The target is the lysozyme inhibitor LprI-like N-terminal domain-containing protein from Devosia.

Target sequence: MLKRYLFVLPMLLLISPGQADDVLDELSARSHVPVGELEDILADCETTQMAMNLCAFYDFVEADMNLEKIVQDNAEGMSKTETKAHLDEIAAWRSEAEGECNAAADEEAEGGSMRPMVYSYCMQEKLDQRATEEVEG

Starting binder sequence: NEEEKENQEIIEETEEIIEEIEEVIEKRPKKLSKKKEEILEAYMESYEKTQERFEKAKKEKAPKPQLMFLKLKLLRLLKKIQRLLK

All structures and effects on binding described here are computed, and none has been measured.

## Mutant 1

Q: What do K64H, K79V and K80R, all in helix 3, do to the starting binder?

A: Predicted affinity is far lower, so the starting design remains the parent, the best design so far. Binder K64 grazes target E108 and M114, K79 grazes target E125, and K80 grazes target E62 and D128. The mutant cannot be placed reliably; losing positive charge near these acids may contribute.

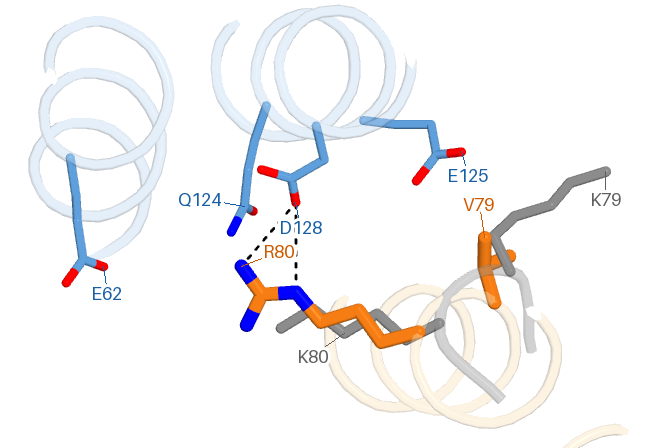
K80R and K79V, with old side chains gray, new ones orange, and target E62, Q124, E125 and D128 blue. Throughout, dashed lines are the polar contacts of just the one model drawn; only those that persist from model to model count as bonds in the text.

## Mutant 2

Q: How do the helix 3 substitutions Q66F and R83Y fare?

A: They are predicted to diminish binding and are dropped. In the parent, Q66 hydrogen-bonds to target E46, while R83 forms a salt bridge with target E125 and rests against its D128. Aromatic rings may suit these acids poorly, though the mutant's placement is uncertain.

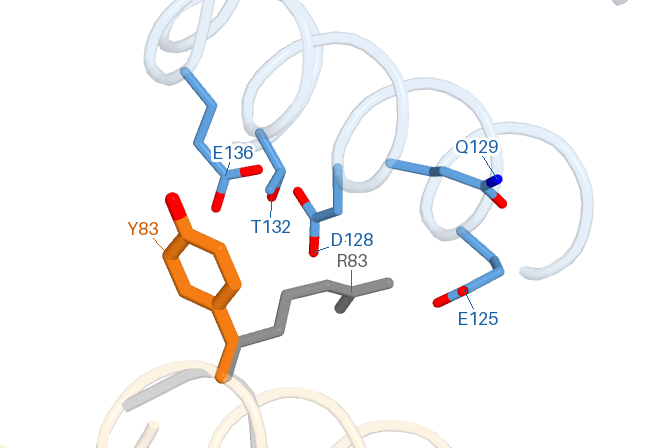
R83Y overlaid on the parent's pose, near target E125, D128 and Q129.

## Mutant 3

Q: What follows from P65N, F69L and K73Y in helix 3?

A: The modelled interface deteriorates sharply, and the parent stays. Binder P65 sits against target M114, F69 nestles among target C45, E46, M52, C55, M117 and Y121, and K73 brushes that tyrosine. No dependable pose emerges, but leucine might underfill this largely hydrophobic patch.

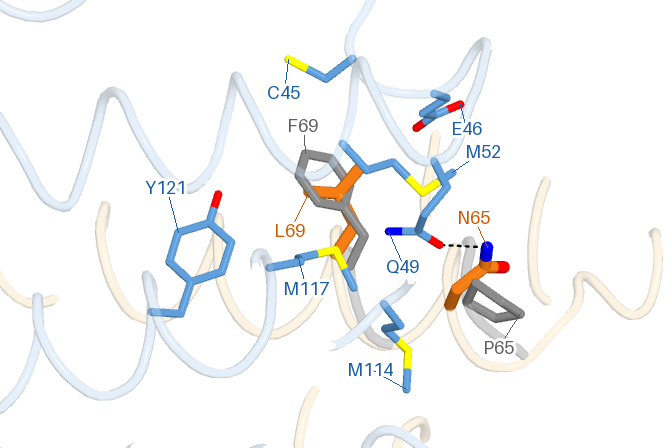
F69L and P65N beside target M52, M114, M117 and Y121.

## Mutant 4

Q: What happens with K35E and A42E in helix 2, plus K80L in helix 3?

A: This mutant is expected to be a much stronger binder and becomes the parent. Positions 35 and 42 make no lasting target contact before or after, and L80 gives up lysine's faint contact with target E62 and D128. The contacts do not explain the gain.

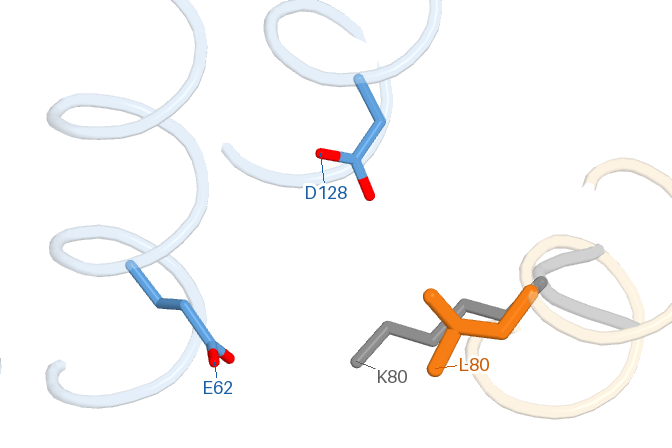
K80L near target E62 and D128.

## Mutant 5

Q: How does helix 3 respond to P65V and M68F?

A: Predicted affinity is much lower, and neither is kept. The parent's P65 lies against target M114, and its M68 against target E108 and M117. The mutant has no reliable placement; perhaps a rigid ring fits less readily than flexible methionine, or proline helps shape the start of the helix.

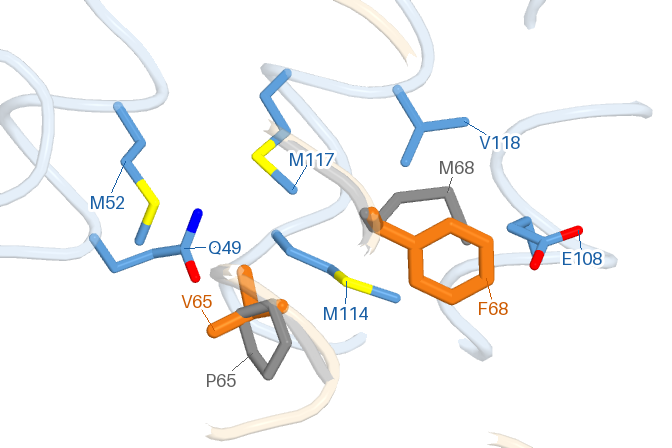
M68F and P65V overlaid on the parent's pose, with target E108, M114 and M117.

## Mutant 6

Q: What comes of L70F and L72E in helix 3, with K86Y at the binder's end?

A: They are predicted to diminish binding greatly and are discarded. In the parent, L70 skims target E46, L72 leans on target Y121, and K86 pairs with target E136. The new pose is uncertain, but charging a hydrophobic contact and removing a salt bridge could both hurt.

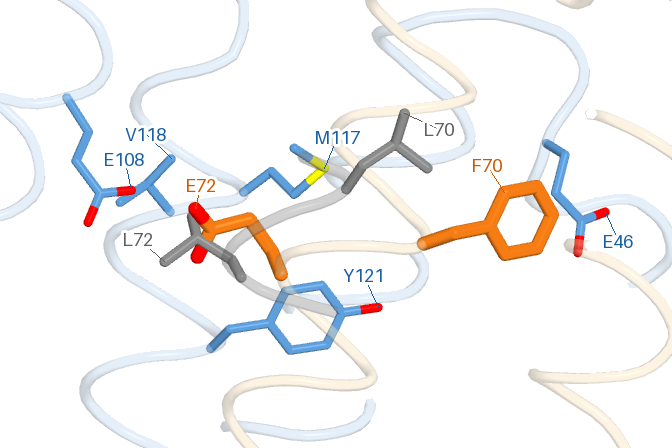
L72E and L70F with target E46, V118 and Y121.

## Mutant 7

Q: What is the effect of E48K in helix 2, K61E in a loop, and Q66N and F69Y in helix 3?

A: The modelled interface improves, and all four carry forward. Where binder Q66 hydrogen-bonds to target E46, the shorter N66 bonds to that residue's backbone and meets target M52. Binder Y69 keeps phenylalanine's partners, while positions 48 and 61 stay off the interface. A snugger fit at 66 is plausible, but no substitution is isolated.

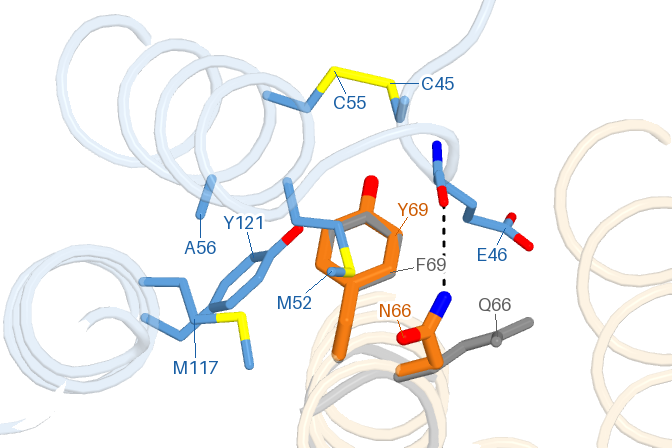
F69Y and Q66N among target E46, M52, M117 and Y121.

## Mutant 8

Q: Where do K64L, L70F, K73E and R83E in helix 3 lead?

A: A far weaker binder is expected, so the parent stands. Its K64 contacts target M114, while its L70 and K73 lightly touch target E46 and Y121. Its R83 forms a salt bridge with target E125, beside target D128. Glutamate there would probably be repelled, although no trustworthy pose confirms this.

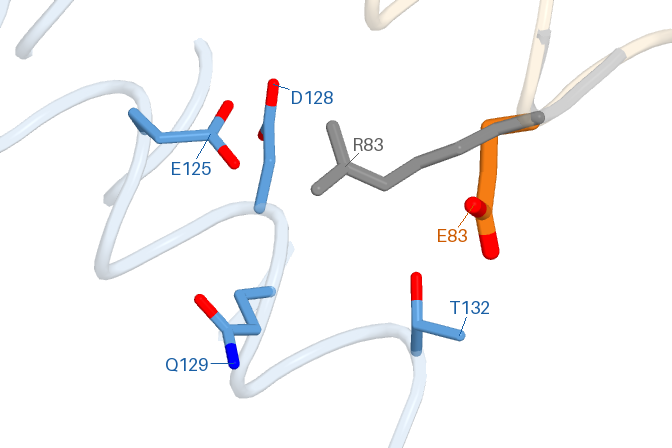
R83E overlaid on the parent's pose, facing target E125, D128 and Q129.

## Mutant 9

Q: What do R53S in helix 2 and N66K in helix 3 do together?

A: They are predicted to boost binding, giving a new parent. The salt bridge to target E46 passes from binder R53 to K66, and the small S53 hydrogen-bonds to the same glutamate. Asparagine's backbone bond and its contact with target M52 disappear. Lysine and serine may complement the acid better as a pair.

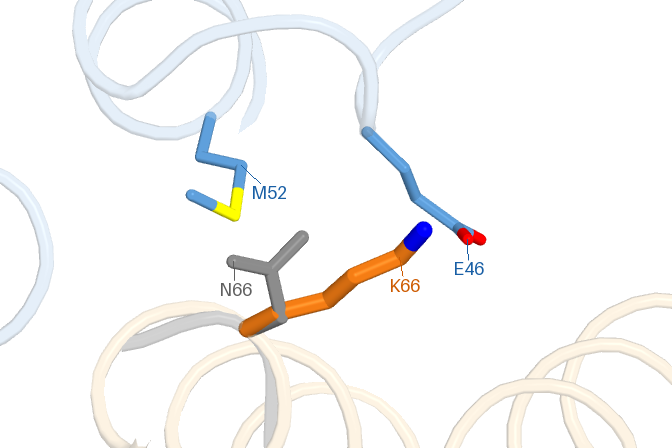
N66K beside target E46 and M52.

## Mutant 10

Q: How do K66N, Y69F and L75K in helix 3 compare with the parent?

A: Predicted affinity is far lower, and they are set aside. Binder N66 trades the salt bridge with target E46 for a backbone hydrogen bond and contact with target M52. Binder F69 adds target C55, and the new K75 grazes target E125. Elsewhere, binder L72 loses target V118 and R83 its hydrogen bond to target Q129, so the cost may be spread along the helix.

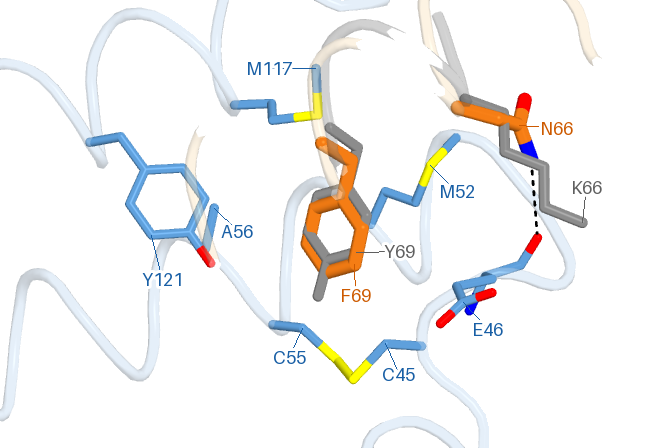
Y69F and K66N with target E46, M52, C55 and Y121.

## Mutant 11

Q: What results from V24A in helix 1, E42A in helix 2, E61K in a loop and K66Q in helix 3?

A: The modelled interface deteriorates, leaving the parent in place. Only position 66 steadily contacts the target, and glutamine there rests on target M52 instead of pairing with target E46. The missing salt bridge is a likely contributor.

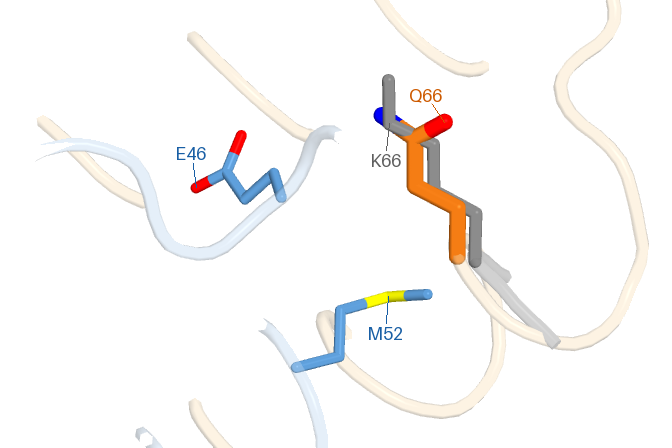
K66Q near target E46 and M52.

## Mutant 12

Q: What if helix 3 takes K66N, L70N, K73F and R76N?

A: The set is predicted to diminish binding severely and is not kept. The parent's R76 lies against target Y121 and Q124 and forms salt bridges with target D59 and E62. Its K66 pairs with target E46, while L70 and K73 make only glancing contact. The mutant's pose is unresolved, but stripping positive charge from opposite an acidic surface is probably costly.

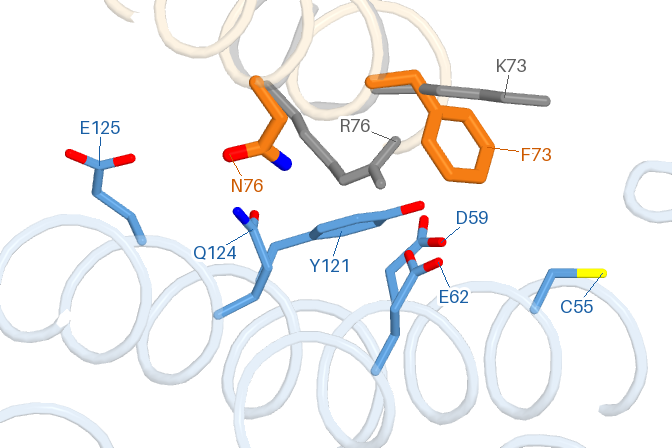
R76N and K73F overlaid on the parent's pose, with target D59, E62, Y121 and Q124.

## Mutant 13

Q: How do I39T and E52A in helix 2 combine with K66Q and L75K in helix 3?

A: A much weaker binder is expected, and the parent holds. Positions 39 and 52 remain off the interface, and Q66 forfeits the salt bridge to target E46. The pose shifts: binder K75 and K73 pair with target E125 and D59, but R83 leaves target E125 and D128, and R76 leaves target Y121. The new salt bridges apparently cannot repay those losses.

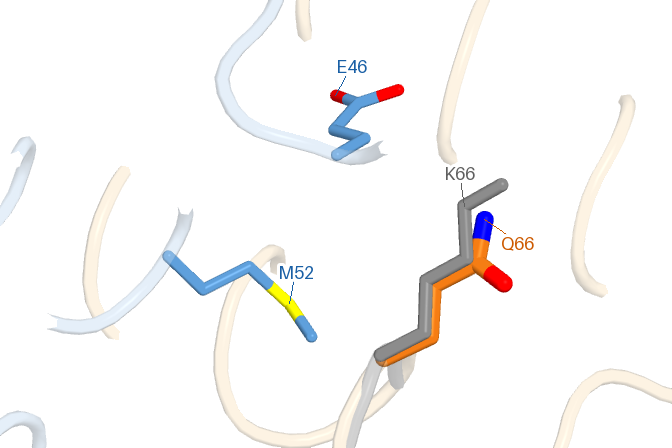
K66Q with target E46 and M52.

## Mutant 14

Q: What happens on restoring starting residues with E35K in helix 2 and K66Q and Y69F in helix 3?

A: The modelled interface deteriorates greatly, so the parent is retained. Position 35 still has no stable contact, and F69 adds target C55, but Q66 merely brushes target E46 and M52. Binder M68, L72 and R83 lose contacts with target M114, V118 and Q129, respectively, which may compound the lost salt bridge.

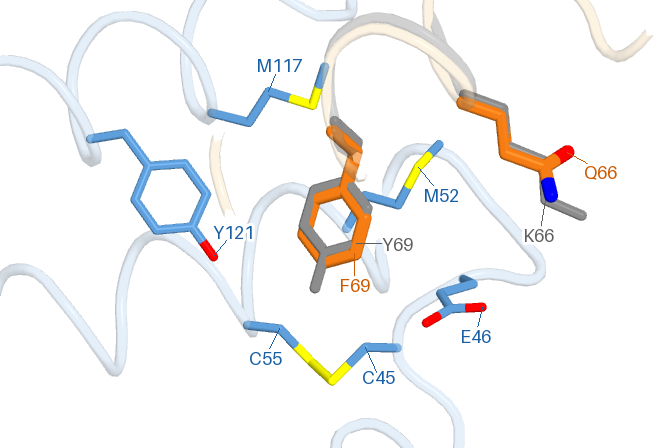
Y69F and K66Q among target E46, M52, C55 and M117.

## Mutant 15

Q: What do E61Y in a loop and Y69F in helix 3 change?

A: Predicted affinity is essentially unchanged, and the parent stays. Position 61 does not engage the target with either side chain. Binder F69 keeps tyrosine's partners and adds target C55, suggesting that the ring matters more than its hydroxyl.

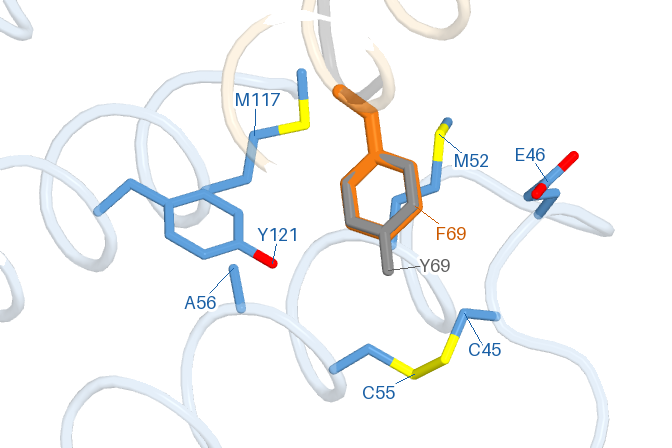
Y69F among target C45, M52, C55, M117 and Y121.

## Mutant 16

Q: And if Y69F comes with S53Q in helix 2?

A: This pair is predicted to diminish binding sharply and is dropped. Binder Q53 touches target E46 without serine's hydrogen bond. F69 keeps its patch, but the pose moves, separating binder L72 from target V118 and R76 from target Y121. Since Y69F is tolerated in mutant 15, the bulkier side chain at 53 is the likelier cause.

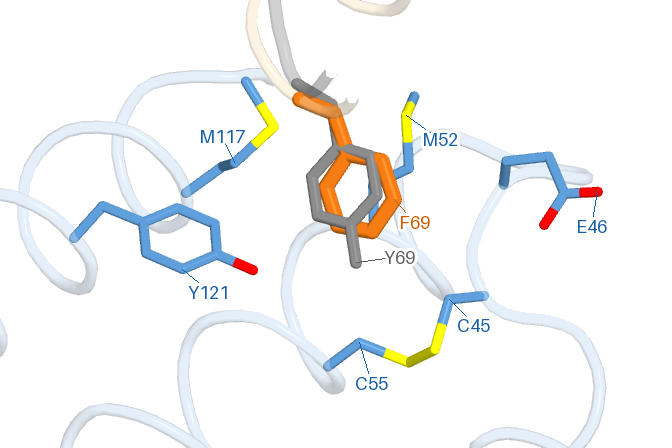
Y69F beside target E46, M52, M117 and Y121.

## Mutant 17

Q: How does the binder fare with K66Q, L70Q and L75K in helix 3?

A: Predicted affinity is lower, so none carries forward. Binder Q66 and Q70 hydrogen-bond to target E46 in place of lysine's salt bridge, and K75 skims target E125. Binder K73 and K79 gain salt bridges to target D59 and E125, while R83 exchanges target E125 for a hydrogen bond to target T132. These additions seem worth less than the pairings they replace.

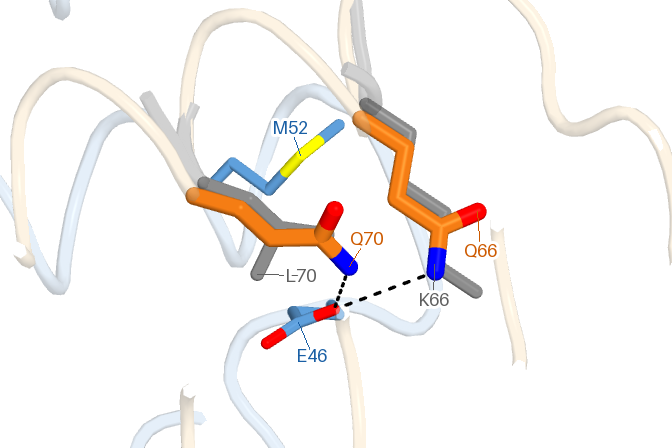
K66Q and L70Q near target E46 and M52.

## Mutant 18

Q: What is the outcome of Y69M and R76I in helix 3?

A: The mutant is expected to be a weaker binder, and the parent remains. Binder M69 keeps most of the ring's partners but loses target C45. I76 still meets target Y121 and Q124 but cannot form salt bridges with target D59 and E62. Either loss could outweigh the new packing of binder K73 and R83 against target Y121 and Q129.

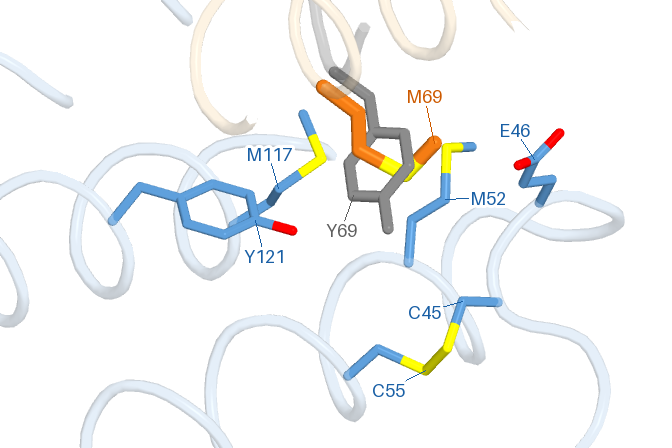
Y69M among target C45, M52, M117 and Y121.

## Mutant 19

Q: What do K64R, L72K and L80I in helix 3 bring?

A: The modelled interface deteriorates severely, and they are discarded. In the parent, K64 contacts target M114, L80 grazes target D128, and L72 covers target V118 and Y121. The mutant cannot be positioned with confidence. As in mutant 6, a charge at 72 may be ill-suited to that hydrophobic surface.

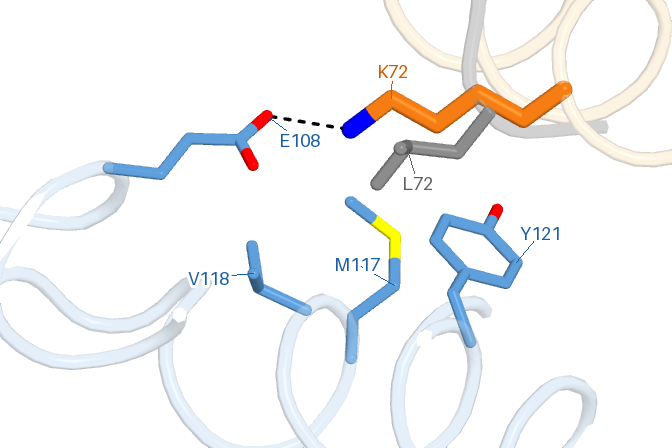
L72K with target M117, V118 and Y121.

## The final design

Mutant 9 is the best overall, carrying K35E, A42E, E48K, R53S, K61E, Q66K, F69Y and K80L relative to the start. Its predicted affinity is far higher than the starting design's, and its interface is modelled with confidence.

Final binder sequence: NEEEKENQEIIEETEEIIEEIEEVIEKRPKKLSKEKEEILEEYMESYKKTQESFEKAKKEEAPKPKLMYLKLKLLRLLKLIQRLLK

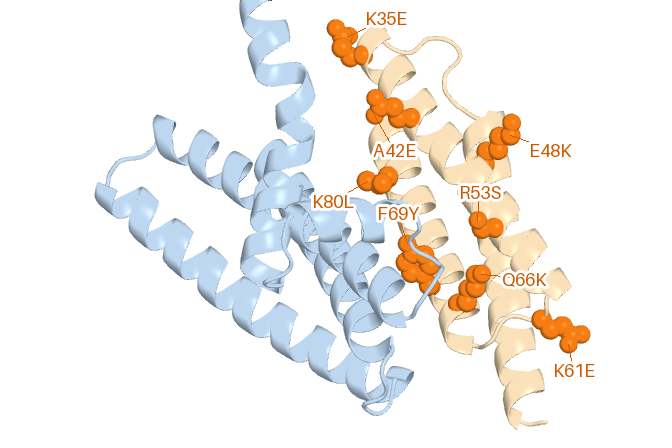
The final complex, with the target pale blue, the binder pale orange and side chains that differ from the start as orange spheres.

## What this target wants

The predictions favor a helix with a hydrophobic center flanked by positive charges, though every mutant combines substitutions, so individual preferences are inferred. At the center, they favor tyrosine or phenylalanine at binder position 69, against target C45, M52, M117 and Y121. Nonpolar binder P65, M68 and L72 extend the packing across target M114 to Y121, with binder K64 also resting on target M114.

Around this center, the models favor binder K66 and a small hydrogen-bonding S53 at target E46, binder R76 at target D59 and E62, and binder R83 at target E125, D128 and Q129. They disfavor combinations that put a charge at binder position 72, swap S53 for glutamine, or neutralize or reverse those positive charges, even when new salt bridges appear elsewhere.